# Mutating a minibinder against ClpS

The target is ClpS, the ATP-dependent Clp protease adaptor, from Ancylomarina. The site spans a helical surface, adjoining strands and a loop near the end of the chain.

Target sequence, possibly a single domain: MKDPEHVLCLHNDNIHSFDYVVETLMEVCGHTSDQAEQCAYLTHYKGKSEVKVGRLSDLSVLQKQLENRGLTISVETNKTAY

Starting minibinder, 73 residues: MSKLVKRMQALLKKKTLSPADLEEMLEAIEEFNEYLVGGRYPKSDKEALSPEDVEMMNKLMKGAFKALRKKIQ

Predicted complex (target, then binder):
């Protein structure tokens, strides 16, 4: 049985600017500016976006770092497409 | 050429984006994001995107962001 992947998700909080979100994702998650901008727009319009996939232990570290910077984060099981 | 790429190209050619067009644009962006992050193939393509299709989507995203920013303002 395979350990399930998890996904780090960013949630809209209507508090932080697009630029802050973009810069924070680049700094913490290693996003390019294009990827971070994509996530920021999705979060704004859809309420949530997937930011990074990995093992729960790795994502929990990133979750804490992002939450310490004021962002609203969840870690969820990675959904499998058929 | 990926169906995902064709969808975004068609949307960006429109003079005016309706609320339904905007939602379709956001769904295409979401599918691309899930591909890049989660490894899930776009629903319409059901296979990996070629490097050329990924590069094209990245270019199209600049136009998509411009359209989305315009709606905010």

Every structure and binding outcome here is computed rather than measured. Mutations are always in the binder, and each mutant is built from and compared with the incumbent, the best design so far.

## R40H and R69I

Binder loop residue Arg40 forms a salt bridge with target Glu50 and a hydrogen bond with target Asn78. In helix 3, Arg69 packs against and hydrogen-bonds to target Tyr41.

The mutant is predicted to engage ClpS less tightly than the starting design, which stays. His40 only grazes target Asn78 and Ile69 keeps just the packing, so lost polar contacts probably account for the decline.

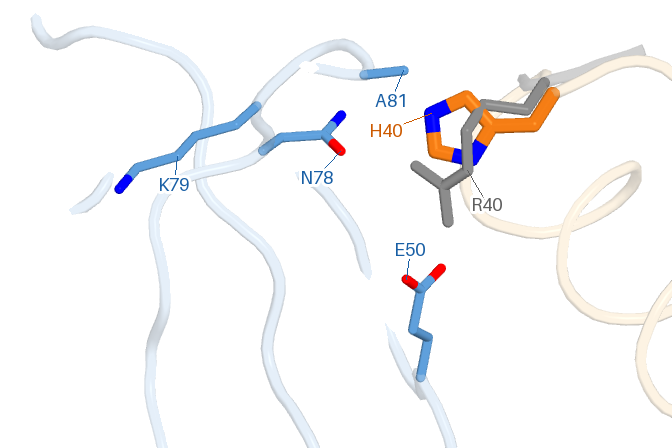
R40H, with the old side chain gray, the new one orange, and target Glu50, Asn78, Lys79 and Ala81 blue. Dashes in these pictures mark polar contacts in a single prediction; only those that persist from model to model count as bonds in the text.

## L26W and G38S

In binder helix 2, Leu26 rests on target Tyr45, while Gly38 scarcely reaches target Asn78.

This pair is worth a look because it improves predicted binding, making it the incumbent. Trp26 spreads across target Leu42, Tyr45 and Lys46, Ser38 brushes target Val53, and binder Asn58 gains contacts. Broader packing may help, but neither mutation is tested alone.

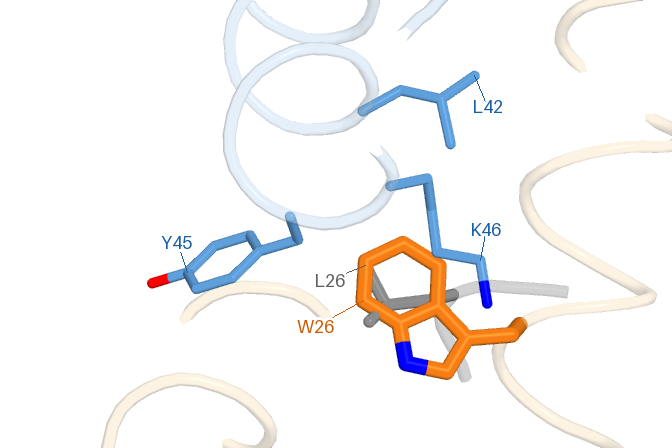
L26W beside target Leu42, Tyr45 and Lys46.

## W26E and N58Q

Binder Trp26 covers that patch, while Asn58 in helix 3 touches target Asp34 and hydrogen-bonds to target Gln38.

This mutant should bind far less avidly than the incumbent. Glu26 contacts target Tyr41 and Tyr45, hydrogen-bonding to the former, but Gln58 has no steady partner. A carboxylate plausibly suits this largely nonpolar patch poorly.

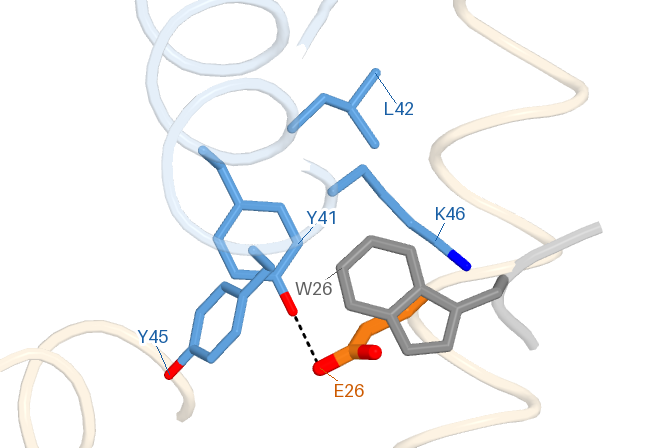
W26E beside target Tyr41, Leu42, Tyr45 and Lys46.

## S38P and F65L

Binder Ser38 brushes target Val53, and Phe65 in helix 3 lies against target Gln38 and Tyr41.

The prediction is for greatly weakened binding relative to the incumbent. No reliable bound arrangement emerges, so new contacts cannot be read. Proline lacks a backbone amide hydrogen and may disturb helix 2.

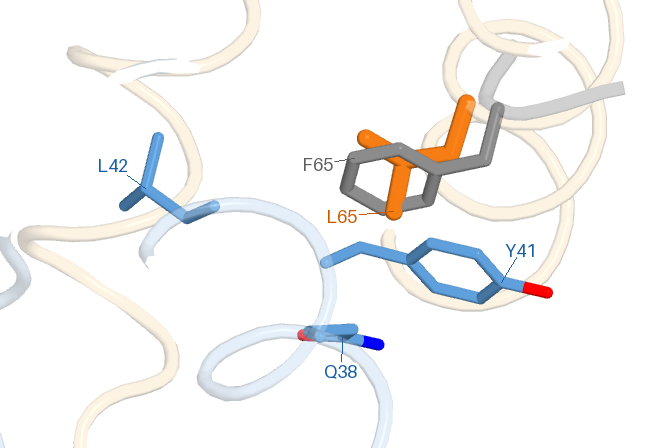
F65L laid onto the incumbent's pose, beside target Gln38, Tyr41 and Leu42.

## S38E and K62M

Binder Ser38 makes little contact, whereas Lys62 in helix 3 forms salt bridges with target Asp34 and Glu37.

The modelled mutant engages ClpS less tightly than the incumbent does. Glu38 presses against the like-charged target Glu50, and Met62 merely grazes target Glu37. Repulsion and lost charge pairing could both contribute.

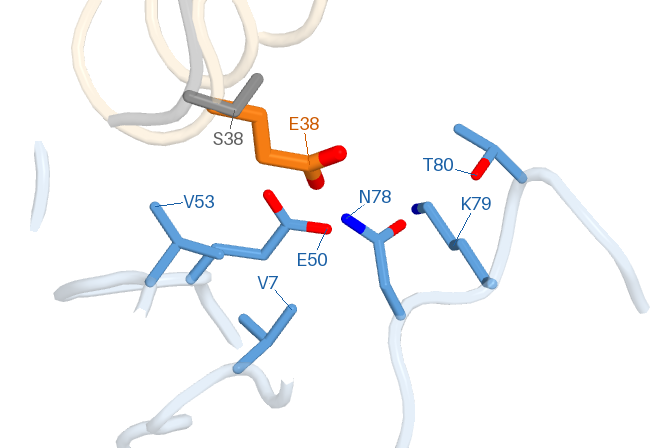
S38E near target Glu50, Val53 and Asn78.

## F32H and F65L

Binder Phe32 and Phe65 both lean on target Gln38, and the latter also meets target Tyr41.

These mutations merit a look because they impair predicted binding. His32 hardly reaches target Gln38, Leu65 packs against target Glu37, Gln38 and Tyr41, and binder Asn58 loses its contacts. Smaller side chains may fill this space less well.

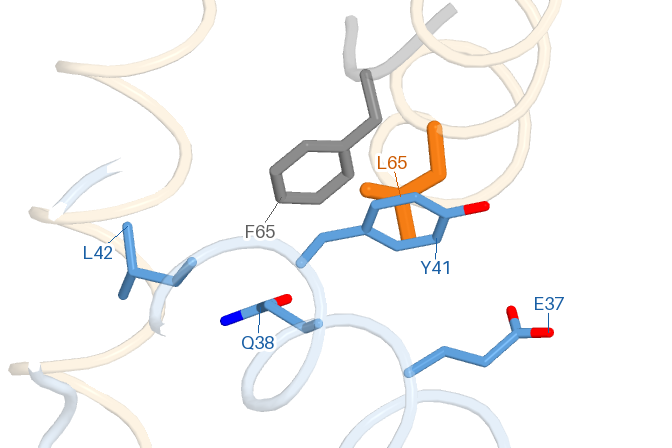
F65L beside target Glu37, Gln38, Tyr41 and Leu42.

## K62R and R69K

Binder Lys62 pairs with target Asp34 and Glu37, while Arg69 now only skims target Tyr45.

The mutant should bind about as avidly as the incumbent, which stays. Arg62 keeps the bridge to target Asp34, and Lys69 remains peripheral. Preserving positive charge appears sufficient here.

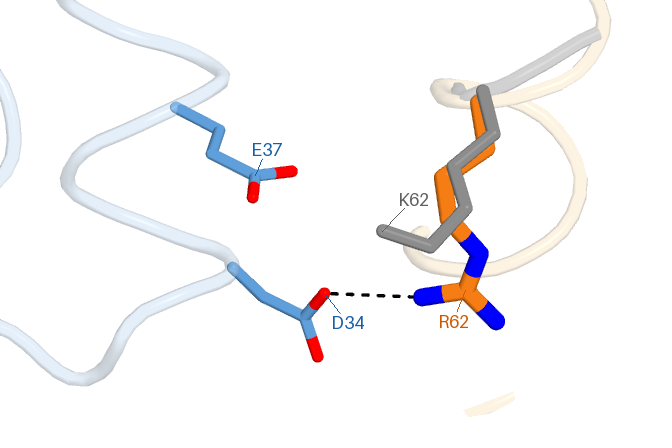
K62R beside target Asp34 and Glu37.

## F32M and F65V

The binder's two phenylalanines again start against target Gln38, with Phe65 also on target Tyr41.

Computed binding is weakened relative to the incumbent. Met32 has no stable contact, Val65 keeps both partners, and binder Asn58 again disengages. A ring at position 65 may be preferable, although its replacements always accompany another mutation.

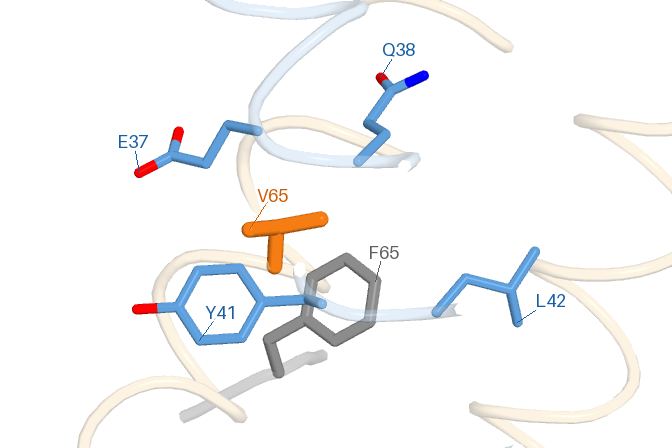
F65V beside target Glu37, Gln38, Tyr41 and Leu42.

## I29R and R40A

In binder helix 2, Ile29 lightly touches target Leu42. Binder Arg40 skims target Asn78, Thr80 and Ala81.

The binder bearing both is predicted to engage far less tightly than the incumbent. Arg29 grazes target Gln38 and Leu42, Ala40 has no steady contact, and binder Trp26 and Ile72 each lose a packing partner. The faint original contacts do not explain so large a drop.

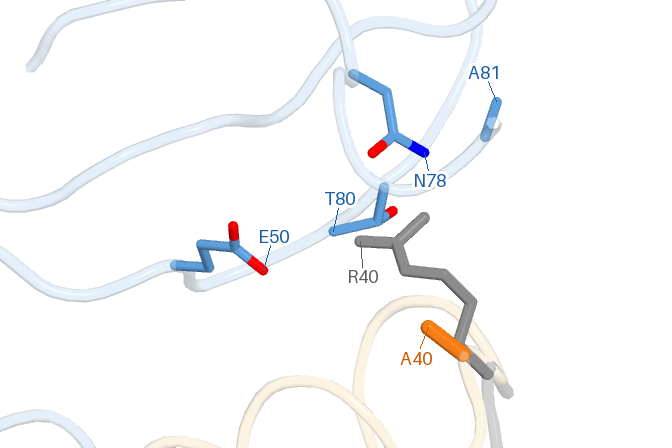
R40A near target Glu50, Asn78, Thr80 and Ala81.

## E30D and N58D

Glu30 in binder helix 2 just reaches target Leu42 and Lys46, while Asn58 contacts target Asp34 and Gln38.

The pair deserves attention because it severely impairs predicted binding. Asp30 settles on target Leu42, but Asp58 disengages, losing the hydrogen bond. Repulsion from target Asp34 is a plausible cause.

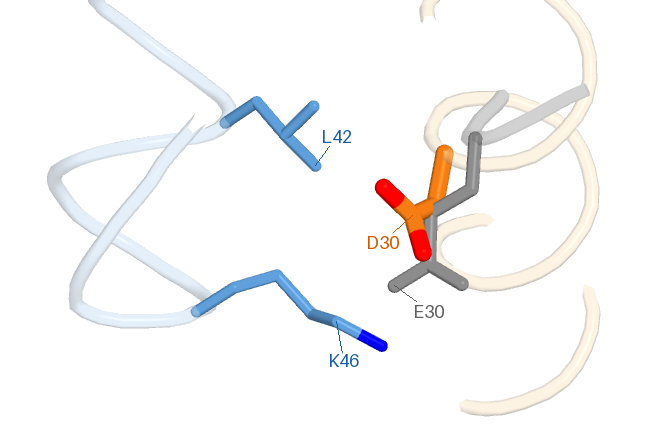
E30D beside target Leu42 and Lys46.

## W26L and L36Q

Binder Trp26 covers target Leu42, Tyr45 and Lys46. Further along helix 2, Leu36 rests on target Gln35.

This mutant should bind more avidly than the incumbent, and replaces it. Leu26 retains target Tyr45 and Lys46, and binder Gln36 and Asn33 both hydrogen-bond to target Gln38 as binder Asn58 lets go. Amides both donate and accept hydrogen bonds, and this new arrangement may outweigh the lost ring.

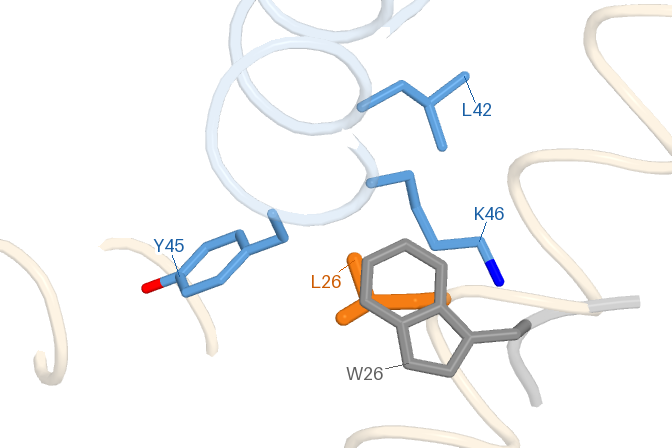
W26L beside target Leu42, Tyr45 and Lys46.

## K71F and I72M

At the end of binder helix 3, Lys71 grazes target Tyr45, and Ile72 nestles among target Phe18, Tyr41, His44 and Tyr45.

The prediction is for improved binding, so both mutations carry forward. Phe71 stays peripheral, while Met72 keeps the packing and adds a hydrogen bond from its backbone to target Tyr45. Flexible methionine may fit these rings better, though its effect is not isolated.

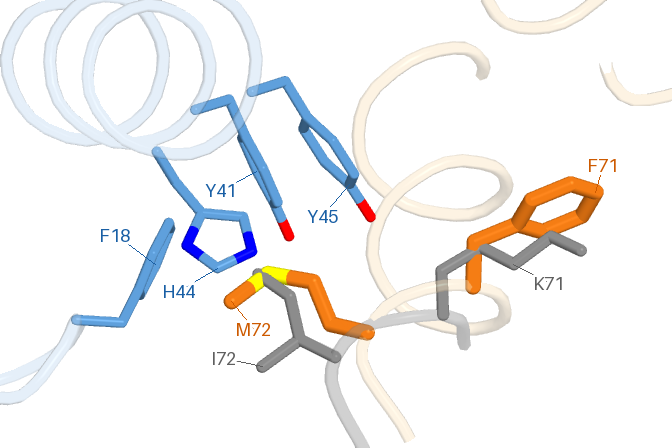
I72M and K71F beside target Phe18, Tyr41, His44 and Tyr45.

## L26Y and M61S

Binder Leu26 contacts target Tyr45 and Lys46, and Met61 in helix 3 lies on target Gln38.

The mutant is expected to engage far less tightly than the incumbent. Tyr26 trades target Lys46 for Tyr41, Ser61 hardly reaches its partner, and binder Leu68 loses its hold on target Tyr45. Disrupted packing along helix 3 may be responsible.

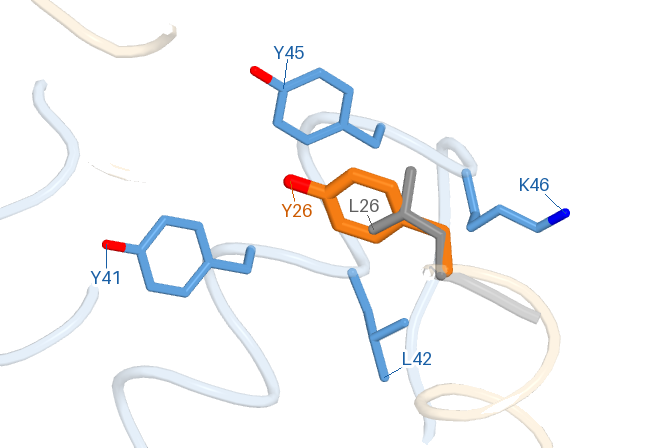
L26Y beside target Tyr41, Leu42, Tyr45 and Lys46.

## I29M and N33H

Binder Ile29 and Asn33 both pack against target Leu42. The asparagine also hydrogen-bonds to target Gln38 and the backbone of target Glu50.

This mutant is worth examining because it impairs predicted binding. His33 keeps those bonds and packs more widely, but Met29 barely reaches target Leu42, and binder Val37 and Phe65 lose contacts. The bulkier histidine may nudge the interface out of register.

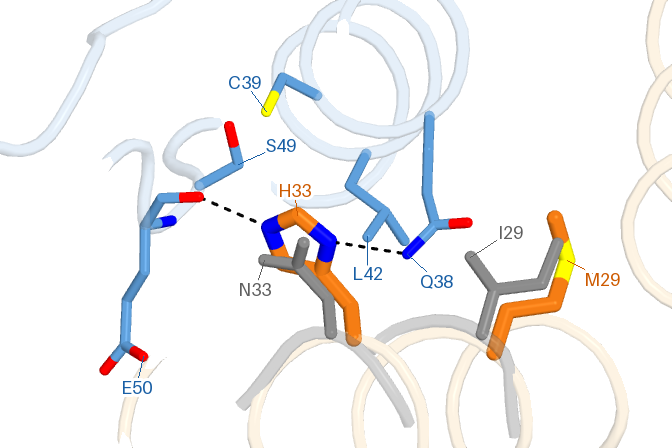
N33H and I29M near target Gln38, Cys39, Leu42 and Glu50.

## I29M and M72I

Binder Ile29 rests on target Leu42, while Met72 occupies the target's aromatic cluster.

This binder should bind far less avidly than the incumbent. Met29 again makes scant contact, and Ile72 loses target His44 and the backbone hydrogen bond. That fits a preference for methionine at 72, though I29M may share the blame.

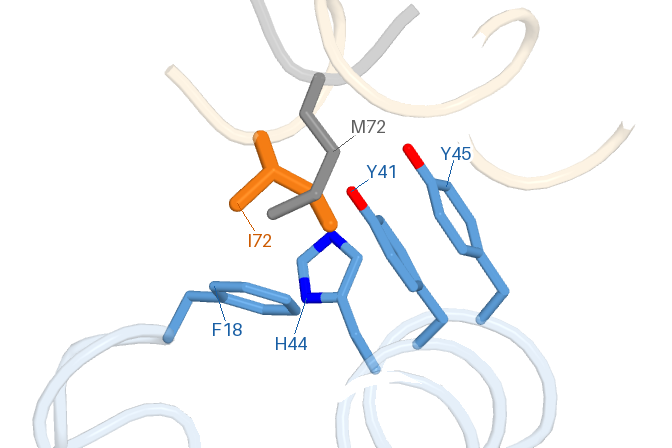
M72I beside target Phe18, Tyr41, His44 and Tyr45.

## L26M and M72Q

Binder Leu26 lies on target Tyr45 and Lys46, and Met72 packs among the target's rings.

Predicted binding is weakened relative to the incumbent. Met26 meets target Tyr41, Leu42 and Tyr45, Gln72 only skims the cluster, and binder Glu23 loses its salt bridge to target Lys46. Glutamine resembles methionine in length but is probably too polar here.

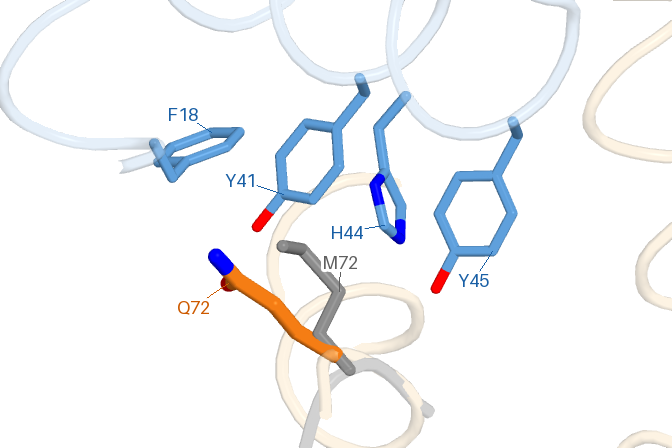
M72Q beside target Phe18, Tyr41, His44 and Tyr45.

## What ClpS wants from a binder

The best design carries G38S, L36Q, K71F and I72M. Its interface is confidently modelled, and its predicted binding is far better than the starting design's.

Its sequence: MSKLVKRMQALLKKKTLSPADLEEMLEAIEEFNEYQVSGRYPKSDKEALSPEDVEMMNKLMKGAFKALRKFMQ

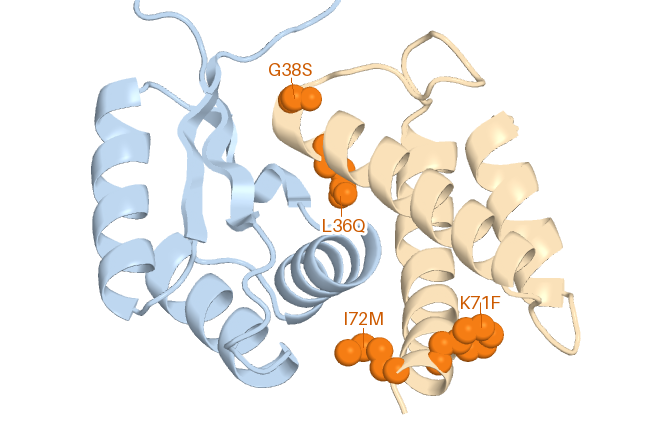
The whole final complex, with the target pale blue, the binder pale orange, and side chains that differ from the start as orange spheres.

Because mutations come in pairs, preferences at single positions remain inferences. The predictions favor nonpolar binder side chains around target Tyr41, Leu42 and Tyr45: Leu26, Ile29, Phe65, Leu68 and Met72. Around target Gln38, they favor binder amides at 33 and 36, with packing from Met61. The favored design also pairs binder Glu23 and Glu30 with target Lys46, offers target Asp34 a positive charge at 62, and keeps binder Arg40 beside the target's loop.

They argue against acidic residues at binder positions 26, 38 and 58, proline at 38, smaller side chains at 61 and 65, and a polar side chain at 72.